Student: One arginine stands out at this site, on a target helix that faces the binder. The target is phosphopantetheine adenylyltransferase from Escherichia coli, with this sequence: MQKRAIYPGTFDPITNGHIDIVTRATQMFDHVILAIAASPSKKPMFTLEERVALAQQATAHLGNVEVVGFSDLMANFARNQHATVLIRGLRAVADFEYEMQLAHMNRHLMPELESVFLMPSKEWSFISSSLVKEVARHQGDVTHFLPENVHQALMAKLA
The binder is a small protein of 73 residues, and it starts as: MILNDFYEHMLDVLLKHNFKLEDIYETPTGEYAVPFRSDEDDSLGLGIFFKNKEVVENFLKRLEEKLGVKIER

Predicted structure:
């Protein structure tokens, strides 16, 4: 059976840490859905359409990645996408407890959905979209942490 | 014990990338997070979430069978 995995998140914006994780996922699963949550309560810097376009461009080199926006409950979306594997990024022990709680809830909501955690390489283990945005707002150079297209879009947003 | 299709797939992933078991974590709800690490792919870290200890042990026994060695844990 072909294994379809879902990698959900806000991706506001997608970073090289996210690219690292999705790249590793493509080596383990037949198809990876990079699922971008609308997340209106988080008041994202980029619109859902912008985040999807940025991620599509940033993952275009990966032949088995599909970028999809969603606003439904993640478990429902995963079921509709025929995904049986949920991928989460894991960077720290504090994230670990939250991710365990989320995995427990998702098993309740969709027992057929199995949770897998991927750790980014040490180069990206400390970055997040929020940290990158914060550094950029203070005019710090974040070029290293972002795909080229994403960096250009971030600079345009902050101009 | 027979593992489901997901766990059999994950065994193949672990073998293909030469993952080694790290310290197992039991959650307060009696579930398990089992981390693995591979040096082949820039220290790739992979964790699998298991329903209970019985499934963990069955999974690890299957991994031992495929490797032909005991895994200390």
Which arginine is it, and what meets it?

Tutor: It is the target's R107, long and positively charged, with H104 close by on the same helix. In the starting model, the binder's E31 forms a salt bridge with R107 and a hydrogen bond to H104. Nearby, the binder's strand 4 runs along the target strand holding S115, F117 and M119, while its helix 1 covers K3, M28, F29 and V116. Nothing here was measured in the lab: the structures and the outcomes are all computed.

Student: The start is the first baseline, then. Step one combines H17F, on helix 1, with K51P, in a loop. How does the pair do?

Tutor: It comes out level with the baseline in the prediction, so the start stays. The binder's H17 only grazes the target's Q27, while F17 rests firmly against it. P51 still lies against R107, as K51 did. The larger ring probably explains the fuller contact with Q27, but E31 loses its salt bridge with R107 in the same model, which may offset it.

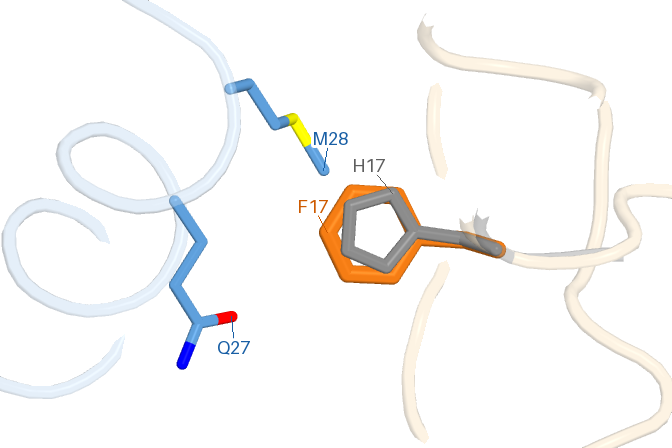
Close-up of H17F near the target's Q27 and M28, with the old side chain in gray, the new one in orange and the target's residues in blue. In every panel, a dashed line is a polar contact in that particular model; the text follows the consensus of the predictions, so the two can differ.

Student: Next, D41E in a loop and F50A on strand 4, again on the start.

Tutor: This one falls far behind in the prediction and is dropped. E41 makes a salt bridge with the target's R24, where D41 offered a hydrogen bond from its backbone. F50 had only a slight touch on R107, and A50 has none. Next door, F49 loses H104. Removing a large ring may unsettle its neighbors, but the pair is never split, so that is a guess.

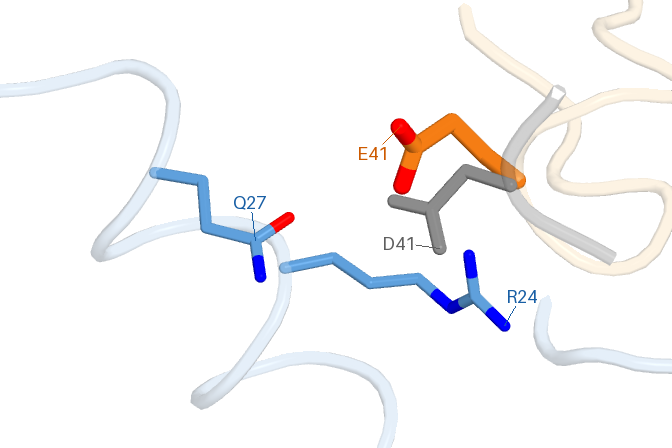
Close-up of D41E with the target's R24 and Q27.

Student: What about N4S, in a loop, together with G47I and F49L, both on strand 4?

Tutor: By the score the trio is neither superior nor inferior, and the baseline holds. I47 keeps the backbone pairing with the target's F117 and adds side-chain contact with F117 and M119. L49 keeps its backbone bonds to R107 and S115, but its side chain gives up M100, A103, H104 and F117. Leucine is smaller than phenylalanine and lacks the ring, so gains at one position may be balancing losses at the other. S4 loses a faint contact with E114.

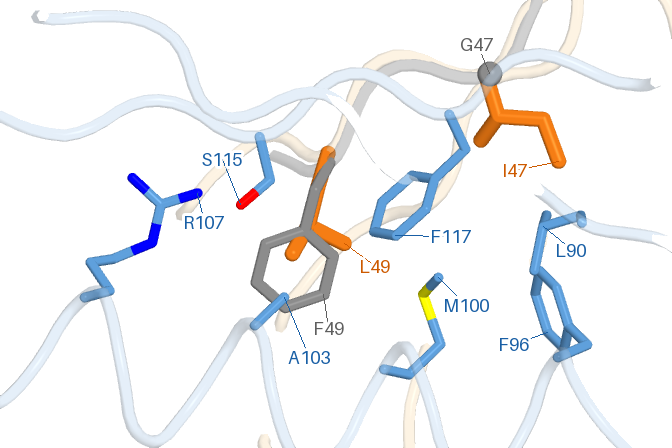
Close-up of F49L and G47I with the target's L90, F96, M100, A103, R107, S115 and F117.

Student: G47I returns in the following step, now with H9D and M10L on helix 1.

Tutor: The combination is a much poorer predicted binder, so the start remains the baseline. H9 touches K3 and F29, and its side chain hydrogen-bonds to the backbone of M28; D9 keeps only K3. L10 holds the same neighbors as M10, F29 and V116, and I47 again pairs with F117. The likeliest weak point is H9D, since the small, charged aspartate no longer reaches M28 or F29, though the other two mutations can't be cleared.

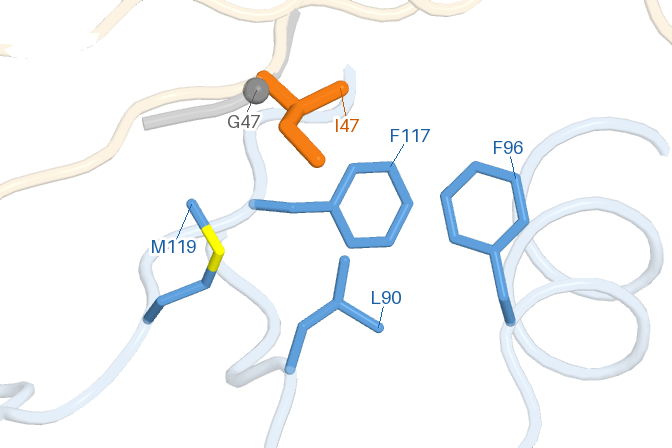
Close-up of G47I with the target's L90, F96, F117 and M119.

Student: Now F6D and V13I, both on helix 1, plus T29N in a loop.

Tutor: Far inferior by the score, and not carried forward. The model also places the binder differently on the target, so contacts can't be compared one for one. F6 sat against V85, E114 and V116; D6 instead forms a salt bridge with K122. I13 meets F96 rather than M28, and N29 leaves H104. A charged side chain is a poor substitute for an aromatic one beside two valines, which may be why the old placement is lost.

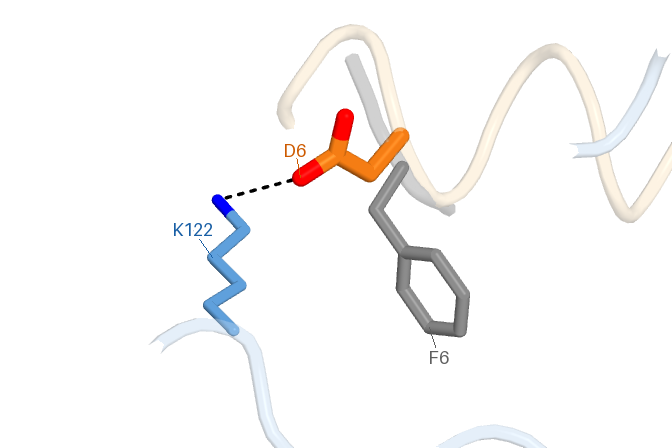
Close-up of F6D with the target's K122, the old binder laid onto the new pose.

Student: Position 6 again: F6L, this time with N4S.

Tutor: The design drops well behind the baseline in the prediction. L6 still reaches V85 and E114 but not V116. S4 loses the faint touch N4 had on E114, and elsewhere E31 gives up its salt bridge with R107. Leucine is greasy enough but smaller than phenylalanine, so it may fill the space less well. N4S was also present in a step that came out level, which makes it a less likely culprit without settling the matter.

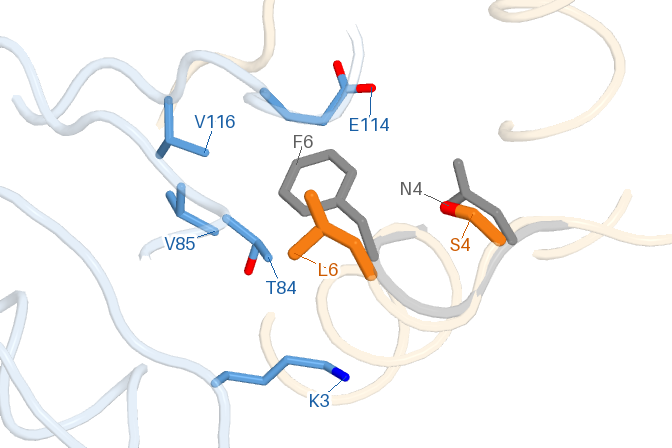
Close-up of F6L and N4S with the target's K3, T84, V85, E114 and V116.

Student: L44N, on strand 4, and L67M, on helix 2?

Tutor: There is no real difference in the prediction, and the start stays in place. L44 rests on R24 and M28. N44 stays beside R24, adds a hydrogen bond to it and lets go of M28. Position 67 has no steady contact with the target under either residue. Perhaps the polar gain at R24 roughly pays for the greasy contact lost at M28.

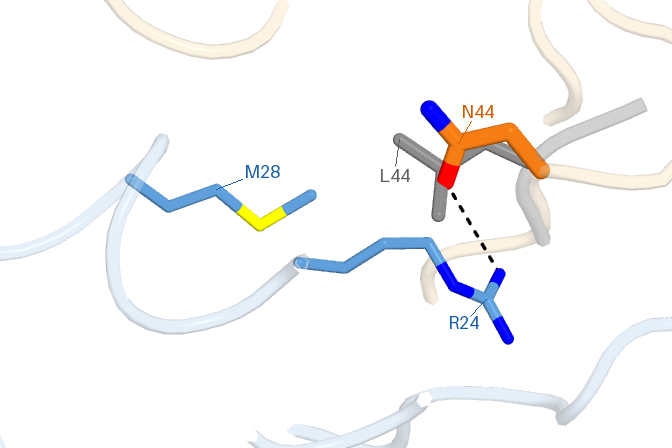
Close-up of L44N with the target's R24 and M28.

Student: Then M10I on helix 1 and F49I on strand 4.

Tutor: The pair lands far behind. I10 has only a weak hold on F29 and V116, which M10 covered properly. I49 keeps M100, F117 and the backbone bond to R107, but loses A103, H104 and the backbone pairing with S115. Both replacements are smaller than what they replace, which may leave the surface less well covered. Which one costs more is unknown.

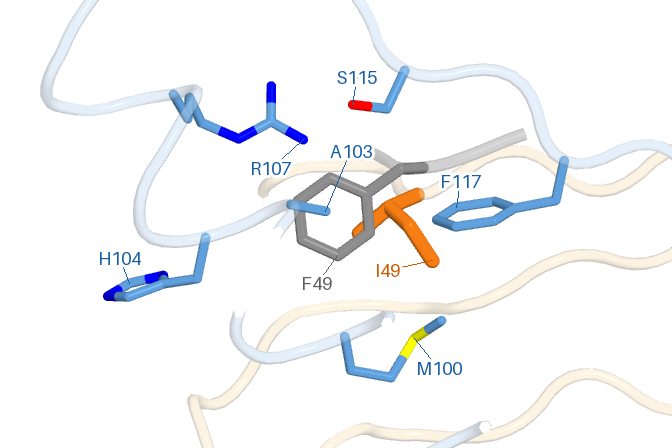
Close-up of F49I with the target's M100, A103, H104, R107, S115 and F117.

Student: F6V comes next, with K51E in the loop.

Tutor: It is a poorer predicted binder, and the baseline does not move. V6 touches T84, V85 and E114 but, like L6, misses V116. E51 gains a salt bridge with R107, as opposite charges would suggest, yet E31 loses its own with the same arginine. So the new charge pair may replace an old one rather than add to it, while the smaller side chain at position 6 covers less.

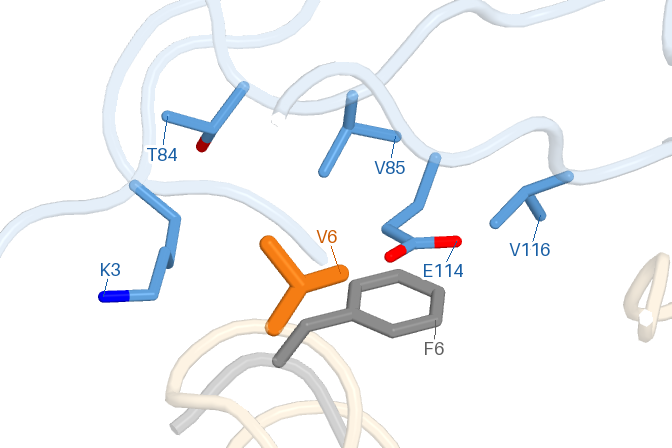
Close-up of F6V with the target's K3, T84, V85, E114 and V116.

Student: And H17L on helix 1, E31I on strand 3 and L46V on strand 4, all together?

Tutor: Behind in the prediction, so the start is kept. L17 turns to M28, and V46 holds L118 while adding M28. I31 still rests on H104, but the hydrogen bond there and the salt bridge with R107 are gone. Isoleucine has no charge to offer R107, which is a plausible reason for the drop, though three mutations changed at once.

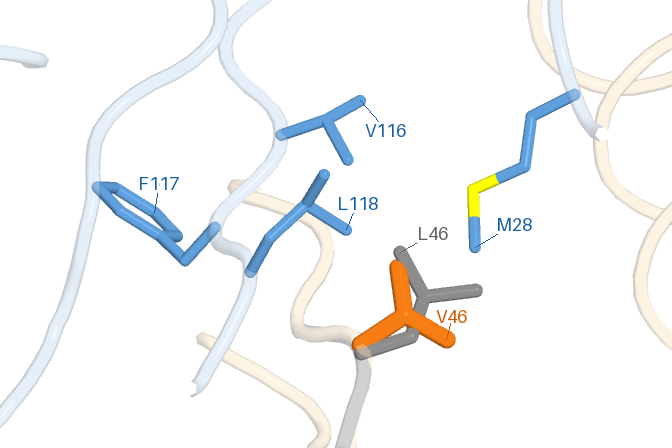
Close-up of L46V with the target's M28, V116, F117 and L118.

Student: H17F comes back, now with F49A.

Tutor: This pair comes out ahead, and it becomes the new baseline. F17 again settles against Q27, and K16 beside it hydrogen-bonds to Q27's backbone. A49 keeps M100, S115 and F117 and the backbone pairing with S115, while giving up A103, H104 and R107. The small alanine may simply fit the paired strand more easily. H17F was in an earlier step that came out level, so F49A looks important, but it is never tried alone.

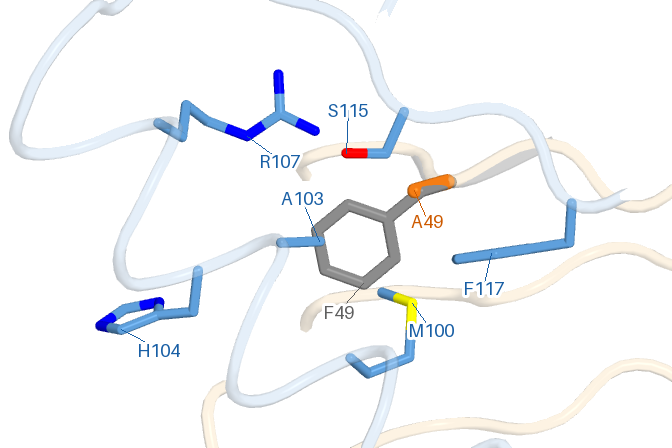
Close-up of F49A with the target's M100, A103, H104, R107, S115 and F117.

Student: From here on, the baseline carries F17 and A49. Add Y7F and H9I on helix 1 and L44P on strand 4.

Tutor: The result is far inferior by the score and is set aside. I9 touches M1 and K3, but F29 and the hydrogen bond to M28's backbone are lost. D5 also loses its salt bridge with K3. F7 grazes E114 just as Y7 did, and P44 still meets R24. Isoleucine's side chain can't hydrogen-bond, so H9I is a reasonable suspect, not a proven one.

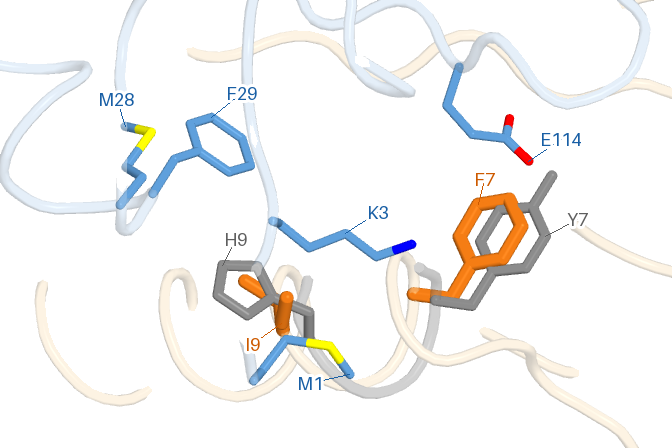
Close-up of H9I and Y7F with the target's M1, K3, M28, F29 and E114.

Student: Try F6H on helix 1 with A33I on strand 3.

Tutor: Another large drop in the prediction; F17 and A49 remain the baseline without these additions. H6 touches E114 but neither V85 nor V116. I33 keeps F96 and M100 and adds F117, yet A49 loses both M100 and F117. Histidine is more polar than phenylalanine and suits two valines less well, while the bulkier residue at 33 may be crowding A49.

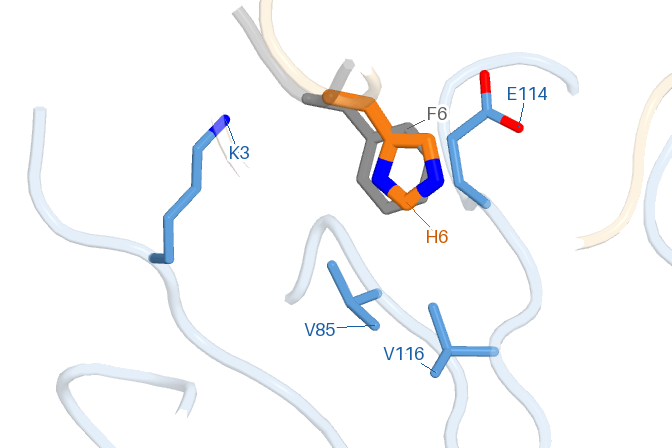
Close-up of F6H with the target's K3, V85, E114 and V116.

Student: What if E31 becomes D, and L46 becomes H?

Tutor: E31D plus L46H is a poorer predicted binder than the baseline. The contacts don't explain it well. D31 keeps both its touch on H104 and its hydrogen bond there. H46 even gains ground, reaching R24 and M119 as well as L118 and hydrogen-bonding to M119's backbone. The losses lie elsewhere: K16 no longer bonds to Q27, and P35 leaves F96.

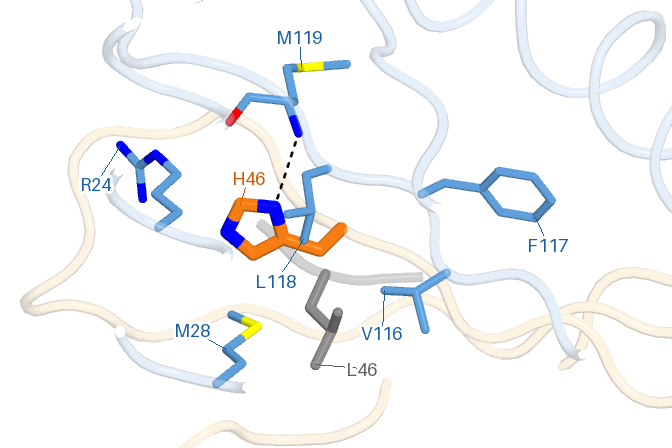
Close-up of L46H with the target's R24, M28, V116, F117, L118 and M119.

Student: L44I and A49L, both on strand 4?

Tutor: They leave the design behind, so A49 stays. I44 rests on R24 just as L44 does. L49 keeps the backbone pairing with S115, gains a backbone bond to R107 and touches A103, but loses M100 and F117. The bulkier leucine may sit less comfortably here than alanine, though L44I shares the step.

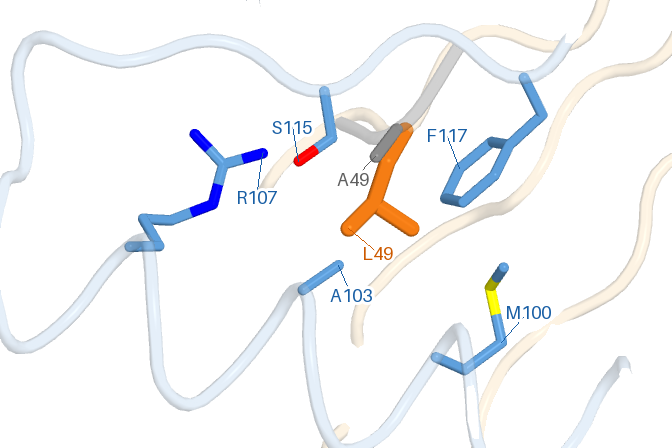
Close-up of A49L with the target's M100, A103, R107, S115 and F117.

Student: Now three on helix 1: D5W, F6W and F17Q.

Tutor: The trio is far behind in the prediction. W5 lies against M1 and K3, but the salt bridge D5 made with K3 is gone. W6 keeps V85 and E114 and adds F29, yet loses V116. Q17 hardly meets Q27. Tryptophan carries no charge to pair with K3, which may account for part of the drop; the shares can't be separated.

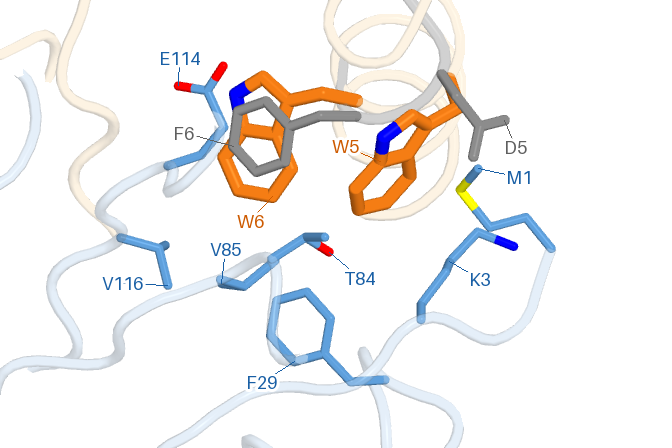
Close-up of F6W and D5W with the target's M1, K3, F29, T84, V85, E114 and V116.

Student: P28K and S43D, both in loops, with G45Q on strand 4.

Tutor: This set is superior by the score, and all three mutations join the baseline. P28 had no steady contact; K28 lies along the target's E97 and bonds to it through its backbone. D43 exchanges S43's hydrogen bond with R24 for one to K122's backbone, and still touches S121. Q45 gives up G45's backbone pairing with M119 but covers M119 with its side chain. Lysine's positive charge suits E97, a likely part of the gain, though no single mutation can claim it.

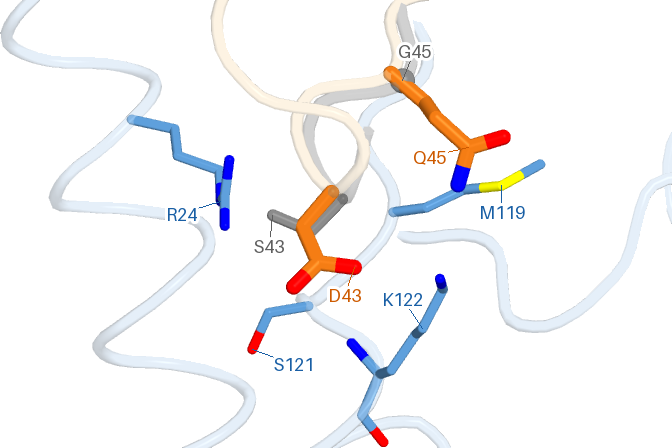
Close-up of S43D and G45Q with the target's R24, M119, S121 and K122.

Student: On that updated baseline, E40D in a loop and G47M on strand 4.

Tutor: Behind again, so neither is kept. Position 40 has no steady contact before or after. M47 keeps the backbone pairing with F117 and adds side-chain contact with L90, F96 and F117. Against that, K28 loses its backbone bond to E97, and A33 and P35 both leave F96. The long methionine may be displacing those neighbors from F96.

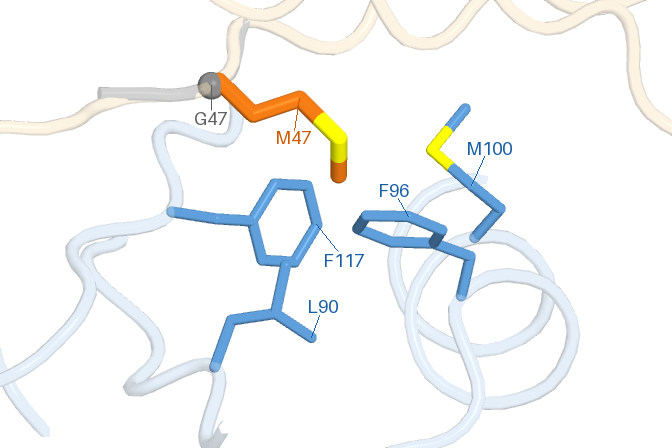
Close-up of G47M with the target's L90, F96, M100 and F117.

Student: And G47M with T27A, on strand 2, instead?

Tutor: That is a tie in the prediction, so the baseline is unchanged. A27 still rests on M100, as T27 did. M47 makes the same new contacts as before, but Y25 loses E97 and P35 loses F96. Once more, M47's added contact may be paid for by its neighbors.

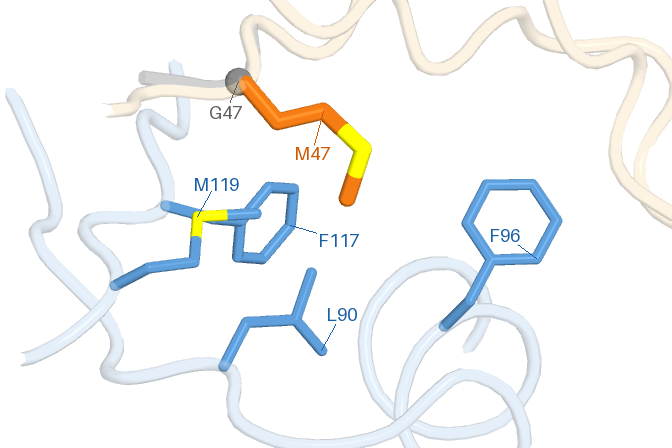
Close-up of G47M with the target's L90, F96, F117 and M119.

Student: Which design finishes on top?

Tutor: The one carrying H17F, F49A, P28K, S43D and G45Q, which comes out ahead of the start in the prediction. Its sequence is: MILNDFYEHMLDVLLKFNFKLEDIYETKTGEYAVPFRSDEDDDLQLGIAFKNKEVVENFLKRLEEKLGVKIER

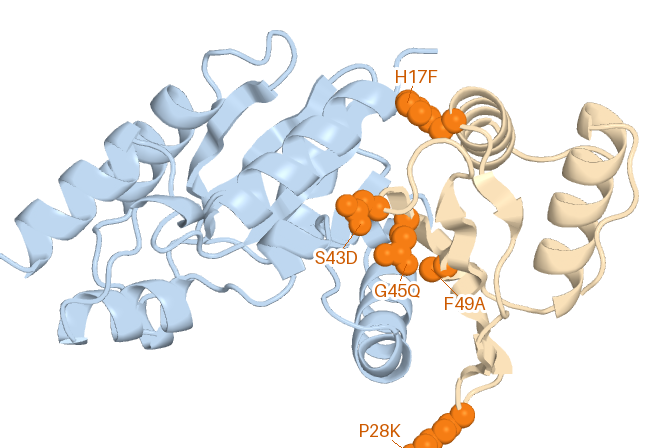
The whole final complex, with the target in pale blue, the binder in pale orange and the side chains that differ from the start as orange spheres.

Student: What does this target want from a binder, then?

Tutor: The predictions favor a large aromatic at position 6, against V85, E114 and V116. Leucine, valine, histidine, tryptophan and aspartate all come with a drop, and none keeps V116, though each had company. They favor histidine at 9, which reaches M28 and F29; aspartate and isoleucine both accompany large losses. Keeping D5 opposite K3 and E31 beside H104 and R107 also looks wise, though the evidence is thinner.

On strand 4, they favor a small residue at 49: alanine is in a step that gains, while leucine and isoleucine never are. Glycine at 47 is best left alone, since isoleucine and methionine add contact without ever coming out ahead. Around the rim, polar or charged side chains look useful: K28 by E97, D43 by K122, Q45 over M119. They arrived together, so their separate worth is open. F17 against Q27 is acceptable and perhaps helpful.

What to avoid is a charge where F6 sits, bulk at 47 or 49, and judging a mutation by added contact alone, because neighbors often lose theirs in return.